Antibody recognition of a NIL domain: what each substitution did at the interface

The target is a NIL domain-containing protein, and the site on it poses a mixed chemical problem. Part of the surface is a strand face with exposed greasy and aromatic side chains, which reward close, nonpolar contact. Around that face sit charged residues of both signs: acidic side chains on a neighbouring helix and on the strands, and an arginine near one edge. A binder has to cover the nonpolar part without stranding charges, its own or the target's. The binder here is an antibody Fv, a heavy-chain and a light-chain variable domain. Everything said below about structure or binding comes from computer prediction, and nothing was measured in the laboratory.

Target sequence: MRYEIRVEGHLSEALIEVFPELDHVTVPGQTLLFGYVVDEAHLYGLLARCQSLGLRILEMRQVPE

Starting antibody: VH: QVQLVQSGAEVKKPGSSVKVSCKASGGTFSSRVFSWVRQAPGQGLEWMGWIYSTSGTTNYAQKFQGRVIITADESSNTAYMELNSLKSEDTAVYYCAKKSFYLNSSGYPINVDGLAIWGQGTMVTVSS VL: DIVLTQTPLSLPVSLGDQASISCRSSQSLVDSNGVNSVHWYLQKPGQSPKLLIYKVSKRFSGVPDRFSGSGSGTDFTLKISRVEAEDLGVYFCSQYQEYERYTFGAGTKLELK

Structure prediction before any mutation:
């Protein structure tokens, strides 16, 4: 399953490296993290990483294959 | 393993447009970002832009802003690069490229930064 | 846009020589945590470019250990400890920054004397 996580702000490269399984693009004021999520535990792990880093999630959605 | 296959060579007149396709196939974990890079004969590599195919979000190099349109068809896993108002200086090989992934020991895909997957290139010749 | 300046533009060598290629950026490529996004590619005649080194010093899969990358800030180097015939071609450095805008150096042609 593929997910997209839209985060407020531009993440530093070091913060992006906390998500090595995700690709990313940056747009004005936001960072999009996206990729394949293997199961629900992986998804919850992604959310926990965002929370522990204090990231403001603007949107999380499952995207088409 | 992801493969990128591009459309065939084209010969164009100055002032016209060209649209090159790039179809991604194979591999479960392919990136949804397509980059376009061109190379004039005997010259270096020149990044043109990228598209995030899921949203259609694009980013263009300043040099090509206003002349390049990058689009994608997510259902066919194909990206397109259209270059307008062609000049002889636009004679080049046009490449599409993507990042690669590898699976770690737990089966998770891990991103490889850098453009590891390249299409075969599409020669576009602009001549009067 | 960030400009990458490669030197030399042409590097004549004999097989077995050590080769060193420089890439200098117009701006520091280090973020607040000291991470650089410099990559190196080899393009052999008639072929698409191939990724050799990413993130300054990480060898891509299948790249021999005679290739090494180093550097930080504005100055980056690719070294080949013993040049082999398969190493001949044009080497490009690249970078990306905010908004993932790629730029490439002009290339260094590694060729036989």
């Amino acid at each position: 399953m593929r997910y997209e996580i839209r985060v407020e702000g531009h993440l530093s490269e070091a913060l992006i490296e906390v998500f090595p399984e995700l690709d990313h693009v940056t747009v004005p004021g936001q960072t999009l993290l996206f990729g394949y999520v293997v199961d629900e535990a992986h998804l919850y792990g992604l959310l926990a990483r965002c929370q522990s880093l204090g990231l403001r999630i603007l949107e999380m959605r499952q995207v088409p294959e | 393993q992801v493969q990128l296959v591009q459309s065939g060579a084209e010969v164009k007149k100055p002032g016209s447009s060209v649209k090159v396709s790039c179809k991604a196939s194979g591999g479960t974990f392919s990136s949804r970002v397509f980059s376009w890079v061109r190379q004039a004969p005997g010259q270096g590599l020149e990044w043109m832009g990228w598209i995030y195919s899921t949203s259609g979000t694009t980013n263009y190099a300043q040099k090509f802003q206003g002349r390049v349109i990058i689009t994608a068809d997510e259902s066919s896993n194909t990206a397109y690069m259209e270059l307008n108002s062609l000049k002889s200086e636009d004679t080049a090989v046009y490449y599409c490229a993507k990042k690669s992934f590898y699976l770690n020991s737990s089966g998770y895909p891990i991103n490889v930064d850098g453009l590891a997957i390249w299409g075969q290139g599409t020669m576009v010749t602009v001549s009067s | 846009d960030i400009v990458l300046t490669q030197t030399p533009l042409s590097l004549p060598v004999s097989l077995g020589d050590q080769a060193s290629i420089s890439c200098r950026s117009s701006q520091s490529l280090v973020d607040s945590n000291g991470v650089n996004s410099v990559h190196w590619y080899l393009q052999k005649p008639g072929q698409s470019p191939k990724l050799l080194i990413y993130k300054v010093s990480k060898r891509f899969s299948g790249v021999p250990d005679r290739f090494s990358g180093s550097g930080s800030g504005t100055d980056f180097t690719l070294k080949i400890s013993r040049v082999e015939a398969e190493d001949l071609g044009v080497y490009f450095c690249s970078q990306y920054q905010e908004y993932e805008r790629y730029t490439f150096g002009a290339g260094t042609k590694l060729e036989l004397k």

Residues are numbered sequentially along each chain as shown, not by an antibody numbering scheme. In the starting model, heavy-chain Tyr52 lay over target Glu4, Val25, Leu32 and Phe34, heavy-chain Lys99 formed a salt bridge with target Asp23, and light-chain Lys55 formed one with target Glu17. Each mutant below was compared with the current lead, meaning the best design up to that point.

1. The first mutant carried the heavy-chain substitution Y108I. Tyr108, in CDR-H3, packed on target Val38 and His42. The change is predicted to be neutral, and the starting design remained the current lead. The model gave no dependable placement for Ile108, so its contacts cannot be read. Isoleucine is also nonpolar, which may be why the loss of the aromatic ring was tolerated.

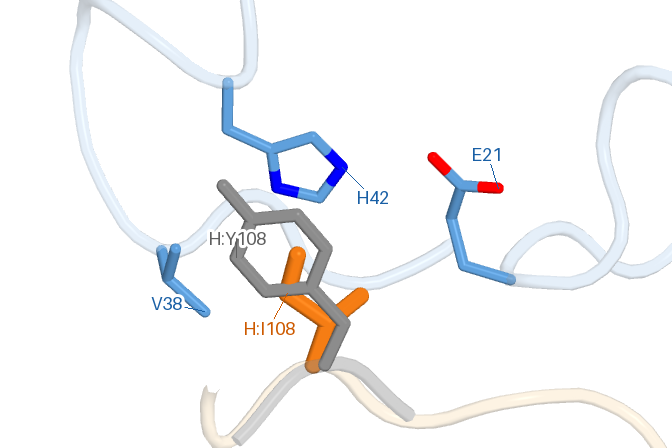
Heavy-chain Y108I with target Glu21, Val38 and His42; the old side chain is gray, the new one orange and the target's residues blue. Dashes in these pictures mark polar contacts in a single prediction; a bond that most other predictions lack is treated as absent in the text.

2. Next came the light-chain substitution S37R. Ser37, in CDR-L1, made only marginal contact with target Glu13. Computed binding went up, and this mutant became the current lead. Arg37 formed salt bridges with target Glu13 and Glu17, so the likely reason is a positive charge placed beside two negative ones. Elsewhere, heavy-chain Thr57 now packed on target Val27 and heavy-chain Phe101 on target Glu21 and Leu22, while light-chain Asp31 no longer packed on Glu13.

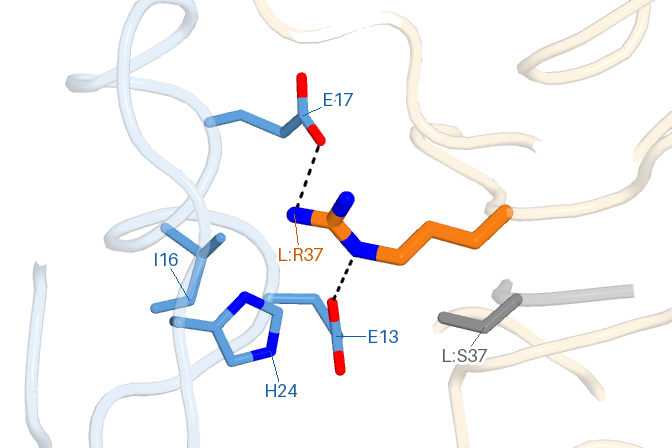
Light-chain S37R with target Glu13, Ile16, Glu17 and His24.

3. This mutant combined two heavy-chain substitutions, Y52W/N111G. Tyr52, in CDR-H2, hydrogen-bonded to target Glu4 and packed on Glu4, Val25, Leu32 and Phe34. Asn111, in CDR-H3, shared a backbone-to-backbone hydrogen bond with target Pro20, while its side chain bonded to the backbone of Leu22 and packed on Leu22 and Asp23. The pair is expected to make a much weaker binder, and the current lead stayed in place. Neither new residue was placed reliably, and the result cannot be divided between them.

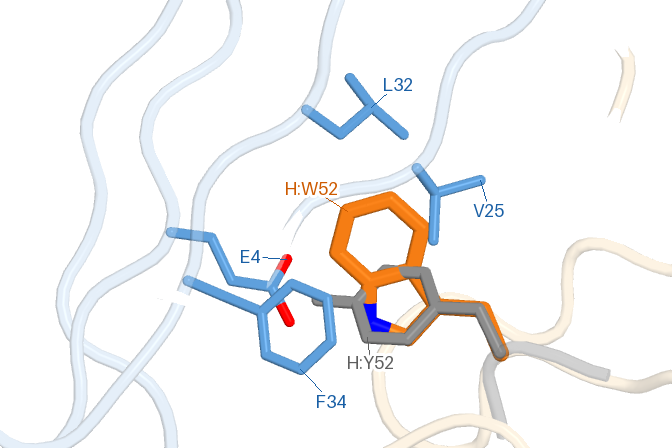
Heavy-chain Y52W with target Glu4, Val25, Leu32 and Phe34.

4. The heavy-chain substitution S30G followed. Ser30, in CDR-H1, touched the target through its backbone, which hydrogen-bonded to target Arg2 and Tyr36. Predicted binding was essentially unchanged, so the current lead was kept. Gly30 held the backbone bond to Arg2 but not the one to Tyr36. Nearby, heavy-chain Thr28 lost a backbone bond to Tyr36 and heavy-chain Arg32 its packing on Arg2, while heavy-chain Pro109 gained contact with His42. Since the serine side chain made no listed contact, its removal plausibly cost little.

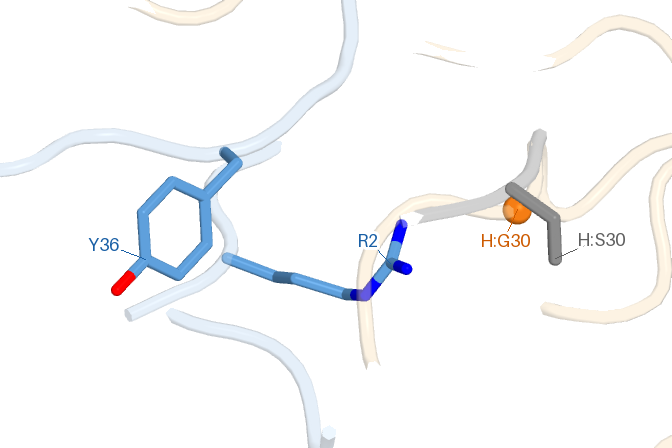
Heavy-chain S30G with target Arg2 and Tyr36.

5. In the next mutant, the heavy-chain substitution was V33H. Val33, in CDR-H1, packed on target Phe34. The change is predicted to be strongly deleterious, and the current lead did not move. His33 had no trustworthy placement. A plausible reading is that a larger, more polar ring suits this nonpolar contact poorly.

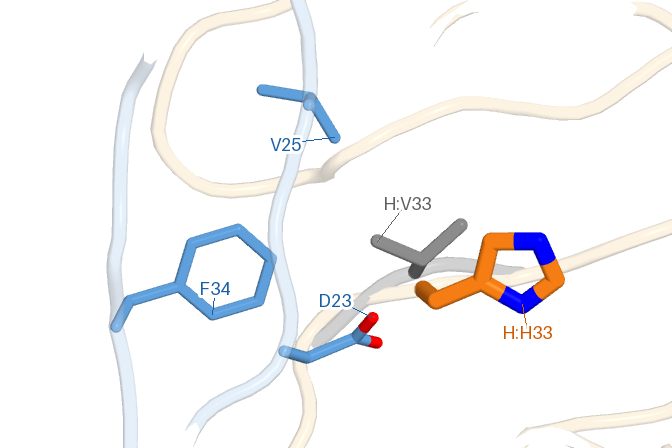
Heavy-chain V33H, laid onto the earlier design's pose, with target Asp23, Val25 and Phe34.

6. Position 111 of the heavy chain was then changed alone, by N111V. In the current lead, Asn111 made the same contacts with target Pro20, Leu22 and Asp23 described for the third mutant. The substitution is predicted to boost binding by a large margin, and it was carried forward. Val111 kept the backbone-to-backbone bond with Pro20 and the packing on Leu22 and Asp23, but gave up the side-chain bond to the backbone of Leu22. Heavy-chain Phe101 also lost its contacts with Glu21 and Leu22. A nonpolar side chain may simply suit the spot beside Leu22 better, though the contacts alone do not account for so large a gain.

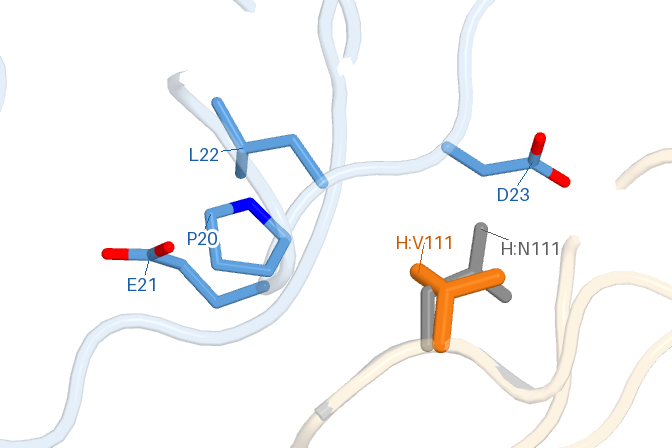
Heavy-chain N111V with target Pro20, Glu21, Leu22 and Asp23.

7. One position earlier in CDR-H3, the heavy-chain substitution I110V was tried. Ile110 packed on target Pro20 and Glu21. It is predicted to be neutral, and the current lead was retained. Val110 still packed on Pro20 but no longer on Glu21, and the backbone of heavy-chain Ser30 picked up a hydrogen bond to Arg2. The two side chains are both nonpolar and close in size, which probably explains the small effect.

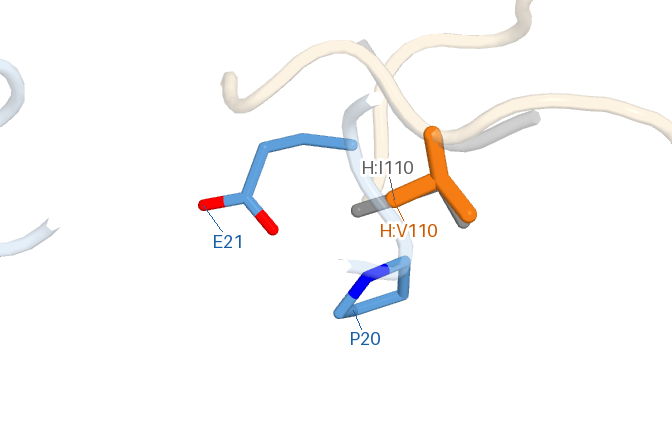
Heavy-chain I110V with target Pro20 and Glu21.

8. The light-chain substitution R37H returned to CDR-L1. Arg37 packed on target Glu13 and formed salt bridges with Glu13 and Glu17. Computed binding went down sharply, leaving the current lead as it was. His37 could not be placed with confidence. Histidine is shorter than arginine and often uncharged, so it probably answers the two acidic residues less well.

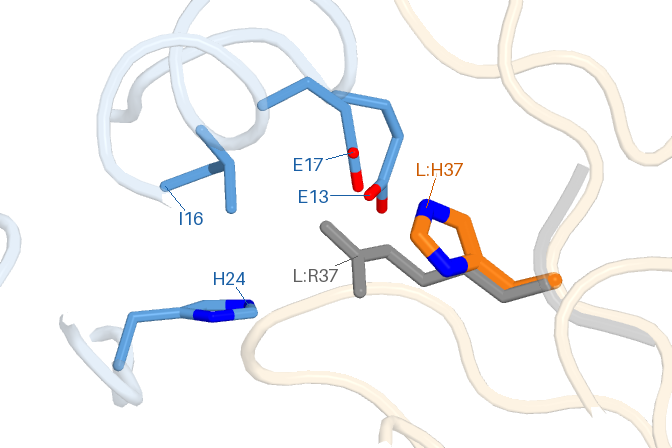
Light-chain R37H, laid onto the earlier design's pose, with target Glu13, Ile16, Glu17 and His24.

9. Two heavy-chain substitutions came together in F29H/V111A. Phe29, in CDR-H1, packed on target Tyr36; Val111 shared its backbone bond with Pro20 and packed on Leu22 and Asp23. The mutant is expected to be a far weaker binder, and it was not carried forward. Neither His29 nor Ala111 was modelled reliably. Both changes remove nonpolar bulk, but which one did the damage is unknown.

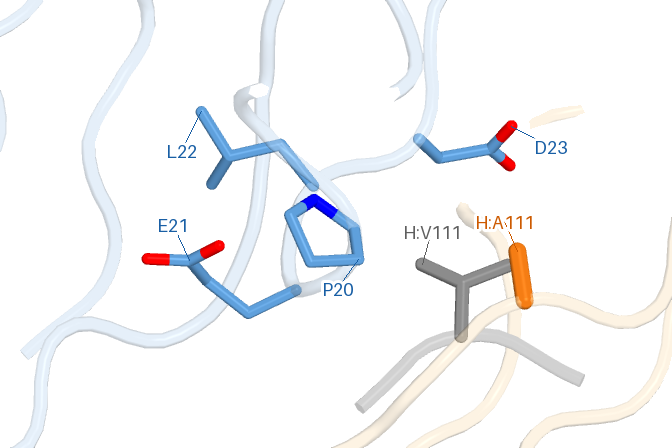
Heavy-chain V111A with target Pro20, Glu21, Leu22 and Asp23.

10. In CDR-L3, the light-chain substitution was E100R. Glu100 packed on target His24, Val25 and Thr26, and its side chain hydrogen-bonded to Thr26, including that residue's backbone. The reversal of charge is predicted to diminish binding severely, so the current lead stood. Arg100 had no dependable placement. The longer, oppositely charged side chain probably could not replace the contacts made by glutamate.

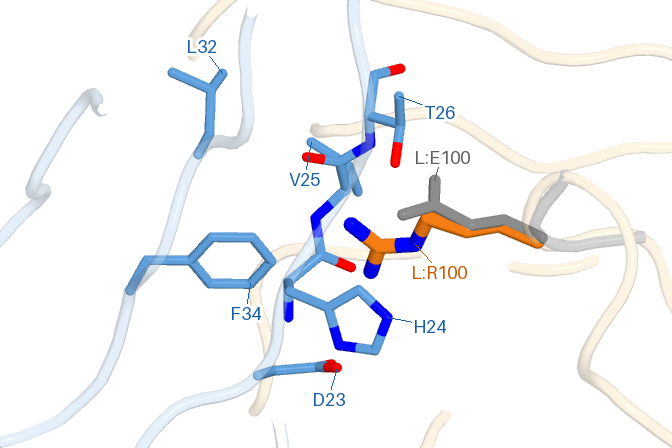
Light-chain E100R, laid onto the earlier design's pose, with target Asp23, His24, Val25, Thr26, Leu32 and Phe34.

11. The heavy-chain substitution Y52R tested position 52 by itself. Tyr52 still bonded to target Glu4 and packed on Glu4, Val25, Leu32 and Phe34. Predicted binding fell steeply, and the current lead remained. No reliable placement emerged for Arg52. Arginine might have been expected to pair with Glu4, but it lacks the aromatic ring that covered the nonpolar residues, and that loss is the likelier cause.

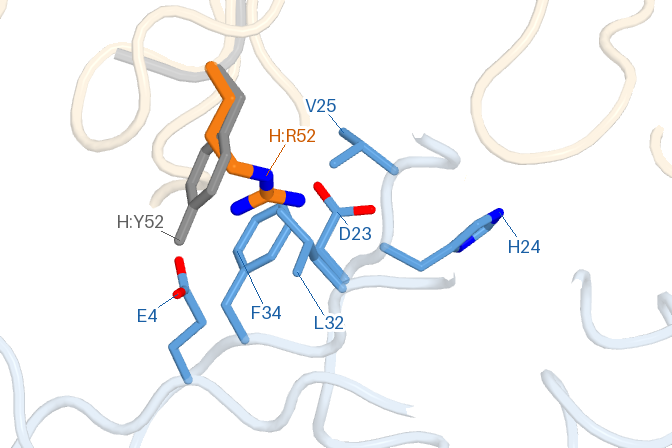
Heavy-chain Y52R, laid onto the earlier design's pose, with target Glu4, Asp23, His24, Val25, Leu32 and Phe34.

12. Next was the heavy-chain substitution F29Y, at a residue that packed on target Tyr36. This mutant is expected to be a stronger binder, and it became the current lead. Tyr29 kept the aromatic contact with Tyr36 and added no other, so the contacts do not explain the gain.

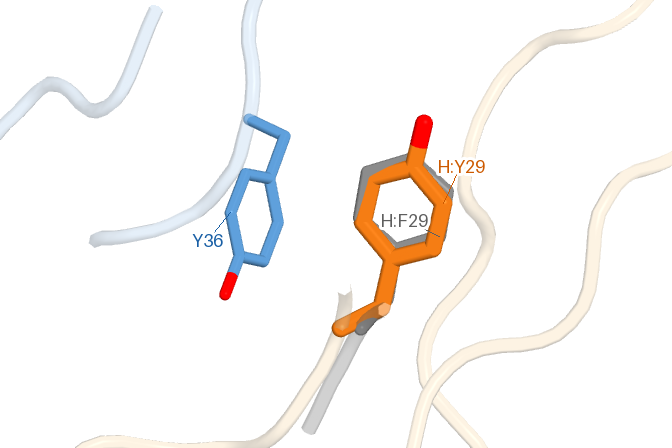
Heavy-chain F29Y with target Tyr36.

13. The light-chain substitution R37K kept the positive charge at position 37, where Arg37 packed on target Glu13 and bridged Glu13 and Glu17. Computed binding barely shifted, and the current lead was kept. Lys37 held the salt bridge with Glu13 but not the one with Glu17, and heavy-chain Phe101 lost contact with Gly35. The retained charge is probably what made lysine acceptable.

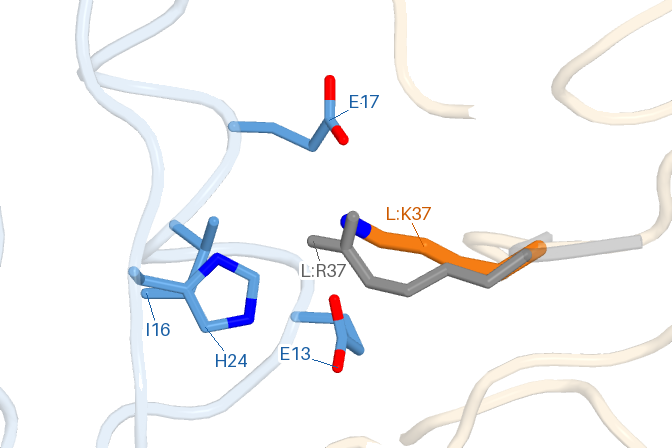
Light-chain R37K with target Glu13, Ile16, Glu17 and His24.

14. One substitution in each chain made up the next mutant: heavy-chain Y52W and light-chain Y99T. Tyr52 had its usual contacts with target Glu4, Val25, Leu32 and Phe34, while light-chain Tyr99, in CDR-L3, packed on His10 and Thr26. Together they are predicted to be strongly deleterious, and the current lead was unchanged. Trp52 packed on the same four residues but lost the hydrogen bond to Glu4. Thr99 made no lasting contact, and neighbouring light-chain Glu100 lost its bond to His24 and its packing on His24 and Val25. Either change could have contributed.

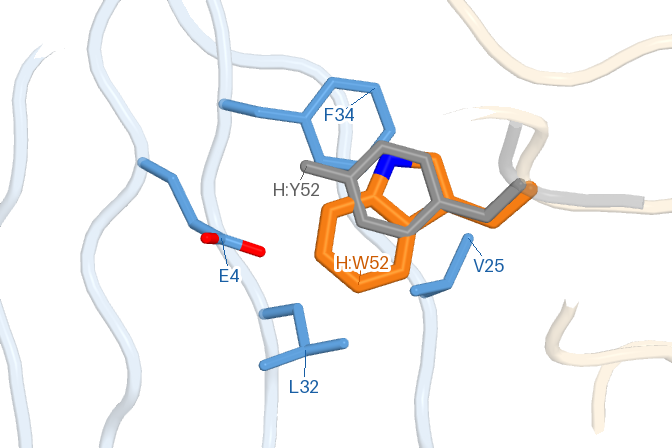
Heavy-chain Y52W with target Glu4, Val25, Leu32 and Phe34.

15. The heavy-chain substitution P109V was made in CDR-H3, where Pro109 packed on target Tyr36 and Val38. It is predicted to be much worse for binding, and the current lead held. Val109 still packed on Tyr36 but no longer on Val38. That loss seems too small to explain the whole drop.

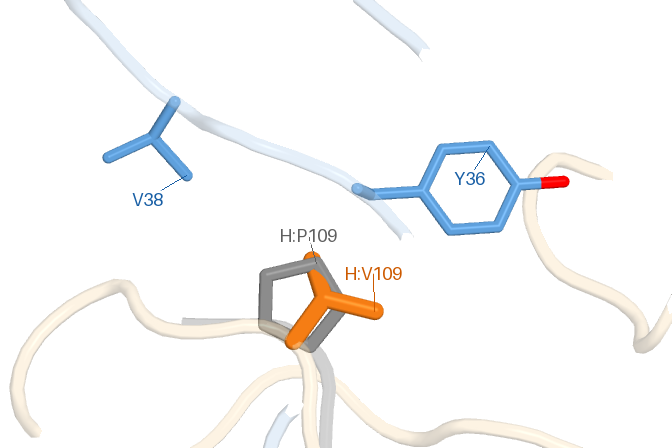
Heavy-chain P109V with target Tyr36 and Val38.

16. Two heavy-chain substitutions were then joined in S30D/T57I. Ser30 hydrogen-bonded through its backbone to target Arg2 and Tyr36, and Thr57, in CDR-H2, packed on Val27. Computed binding went up, and the mutant became the current lead. Asp30 kept only the backbone bond to Tyr36, whereas Ile57 packed on both Val25 and Val27. Heavy-chain Ser31 gained packing on Asp23, Thr54 a hydrogen bond to Arg2, and Ser55 one to Glu4; Thr28, Phe101 and Pro109 each lost a contact. The larger nonpolar side chain at 57 offers a plausible reason, but the two changes were never separated.

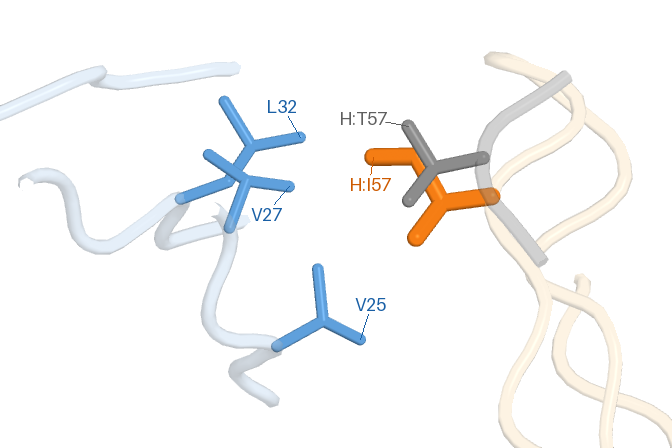
Heavy-chain T57I with target Val25, Val27 and Leu32.

17. The heavy-chain pair I57A/Y108E came next. Ile57 packed on target Val25 and Val27, and Tyr108 on Val38 and His42. The mutant is expected to bind far more weakly, and it was set aside. Neither new residue was placed reliably. One change shrinks a nonpolar side chain and the other puts a charge where a ring had been; their shares cannot be told apart.

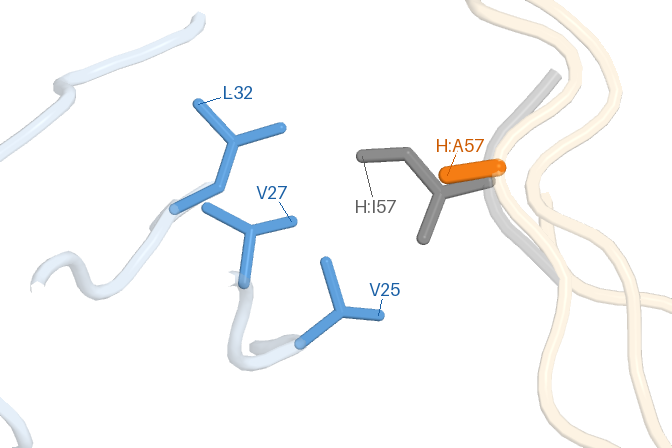
Heavy-chain I57A, laid onto the earlier design's pose, with target Val25, Val27 and Leu32.

The best design overall was therefore the S30D/T57I mutant, which also carried light-chain S37R and heavy-chain N111V and F29Y from earlier leads. It is predicted to bind far more strongly than the starting antibody.

Final antibody: VH: QVQLVQSGAEVKKPGSSVKVSCKASGGTYDSRVFSWVRQAPGQGLEWMGWIYSTSGITNYAQKFQGRVIITADESSNTAYMELNSLKSEDTAVYYCAKKSFYLNSSGYPIVVDGLAIWGQGTMVTVSS VL: DIVLTQTPLSLPVSLGDQASISCRSSQSLVDSNGVNRVHWYLQKPGQSPKLLIYKVSKRFSGVPDRFSGSGSGTDFTLKISRVEAEDLGVYFCSQYQEYERYTFGAGTKLELK

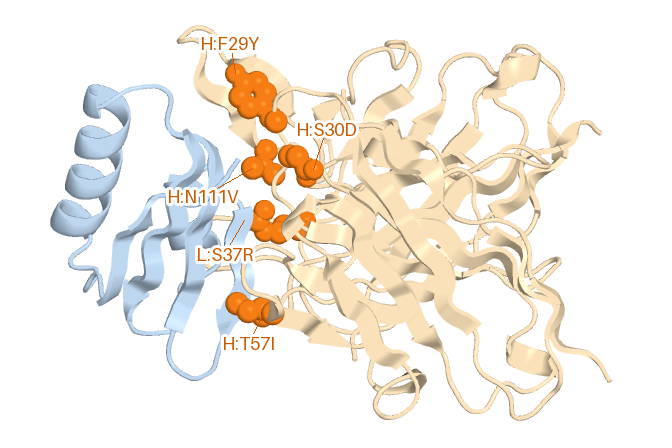
The whole final complex, with the target pale blue, the binder pale orange and the side chains that differ from the start as orange spheres.

What this target wants from a binder

The predictions favor an aromatic and nonpolar heavy-chain surface over the target's strands, with matched charges around it. At heavy-chain 52, they favor tyrosine, which both covers Val25, Leu32 and Phe34 and bonds to Glu4. Arginine alone failed there in the predictions, and tryptophan did poorly both times, though always with a second change. Heavy-chain 33 calls for a small nonpolar residue such as valine against Phe34, not histidine. Heavy-chain 29 favors tyrosine over phenylalanine beside Tyr36.

In CDR-H3, valine is strongly preferred to asparagine at 111, near Leu22; glycine and alanine were seen only in poor pairs. Position 110 accepts isoleucine or valine against Pro20, and 109 should stay proline. Position 108 tolerated isoleucine in the starting design, while glutamate there remains doubtful. Isoleucine at 57 looks useful against Val25 and Val27, but the evidence comes from pairs, as does that for aspartate at 30, where glycine in place of serine made no difference.

On the light chain, position 37 needs a positive charge facing Glu13 and Glu17: arginine or lysine, not histidine. Position 100 should keep glutamate for its contacts with His24, Val25 and Thr26, and a reversal of charge there is best avoided. Tyrosine at 99 is worth keeping until its loss is tested alone.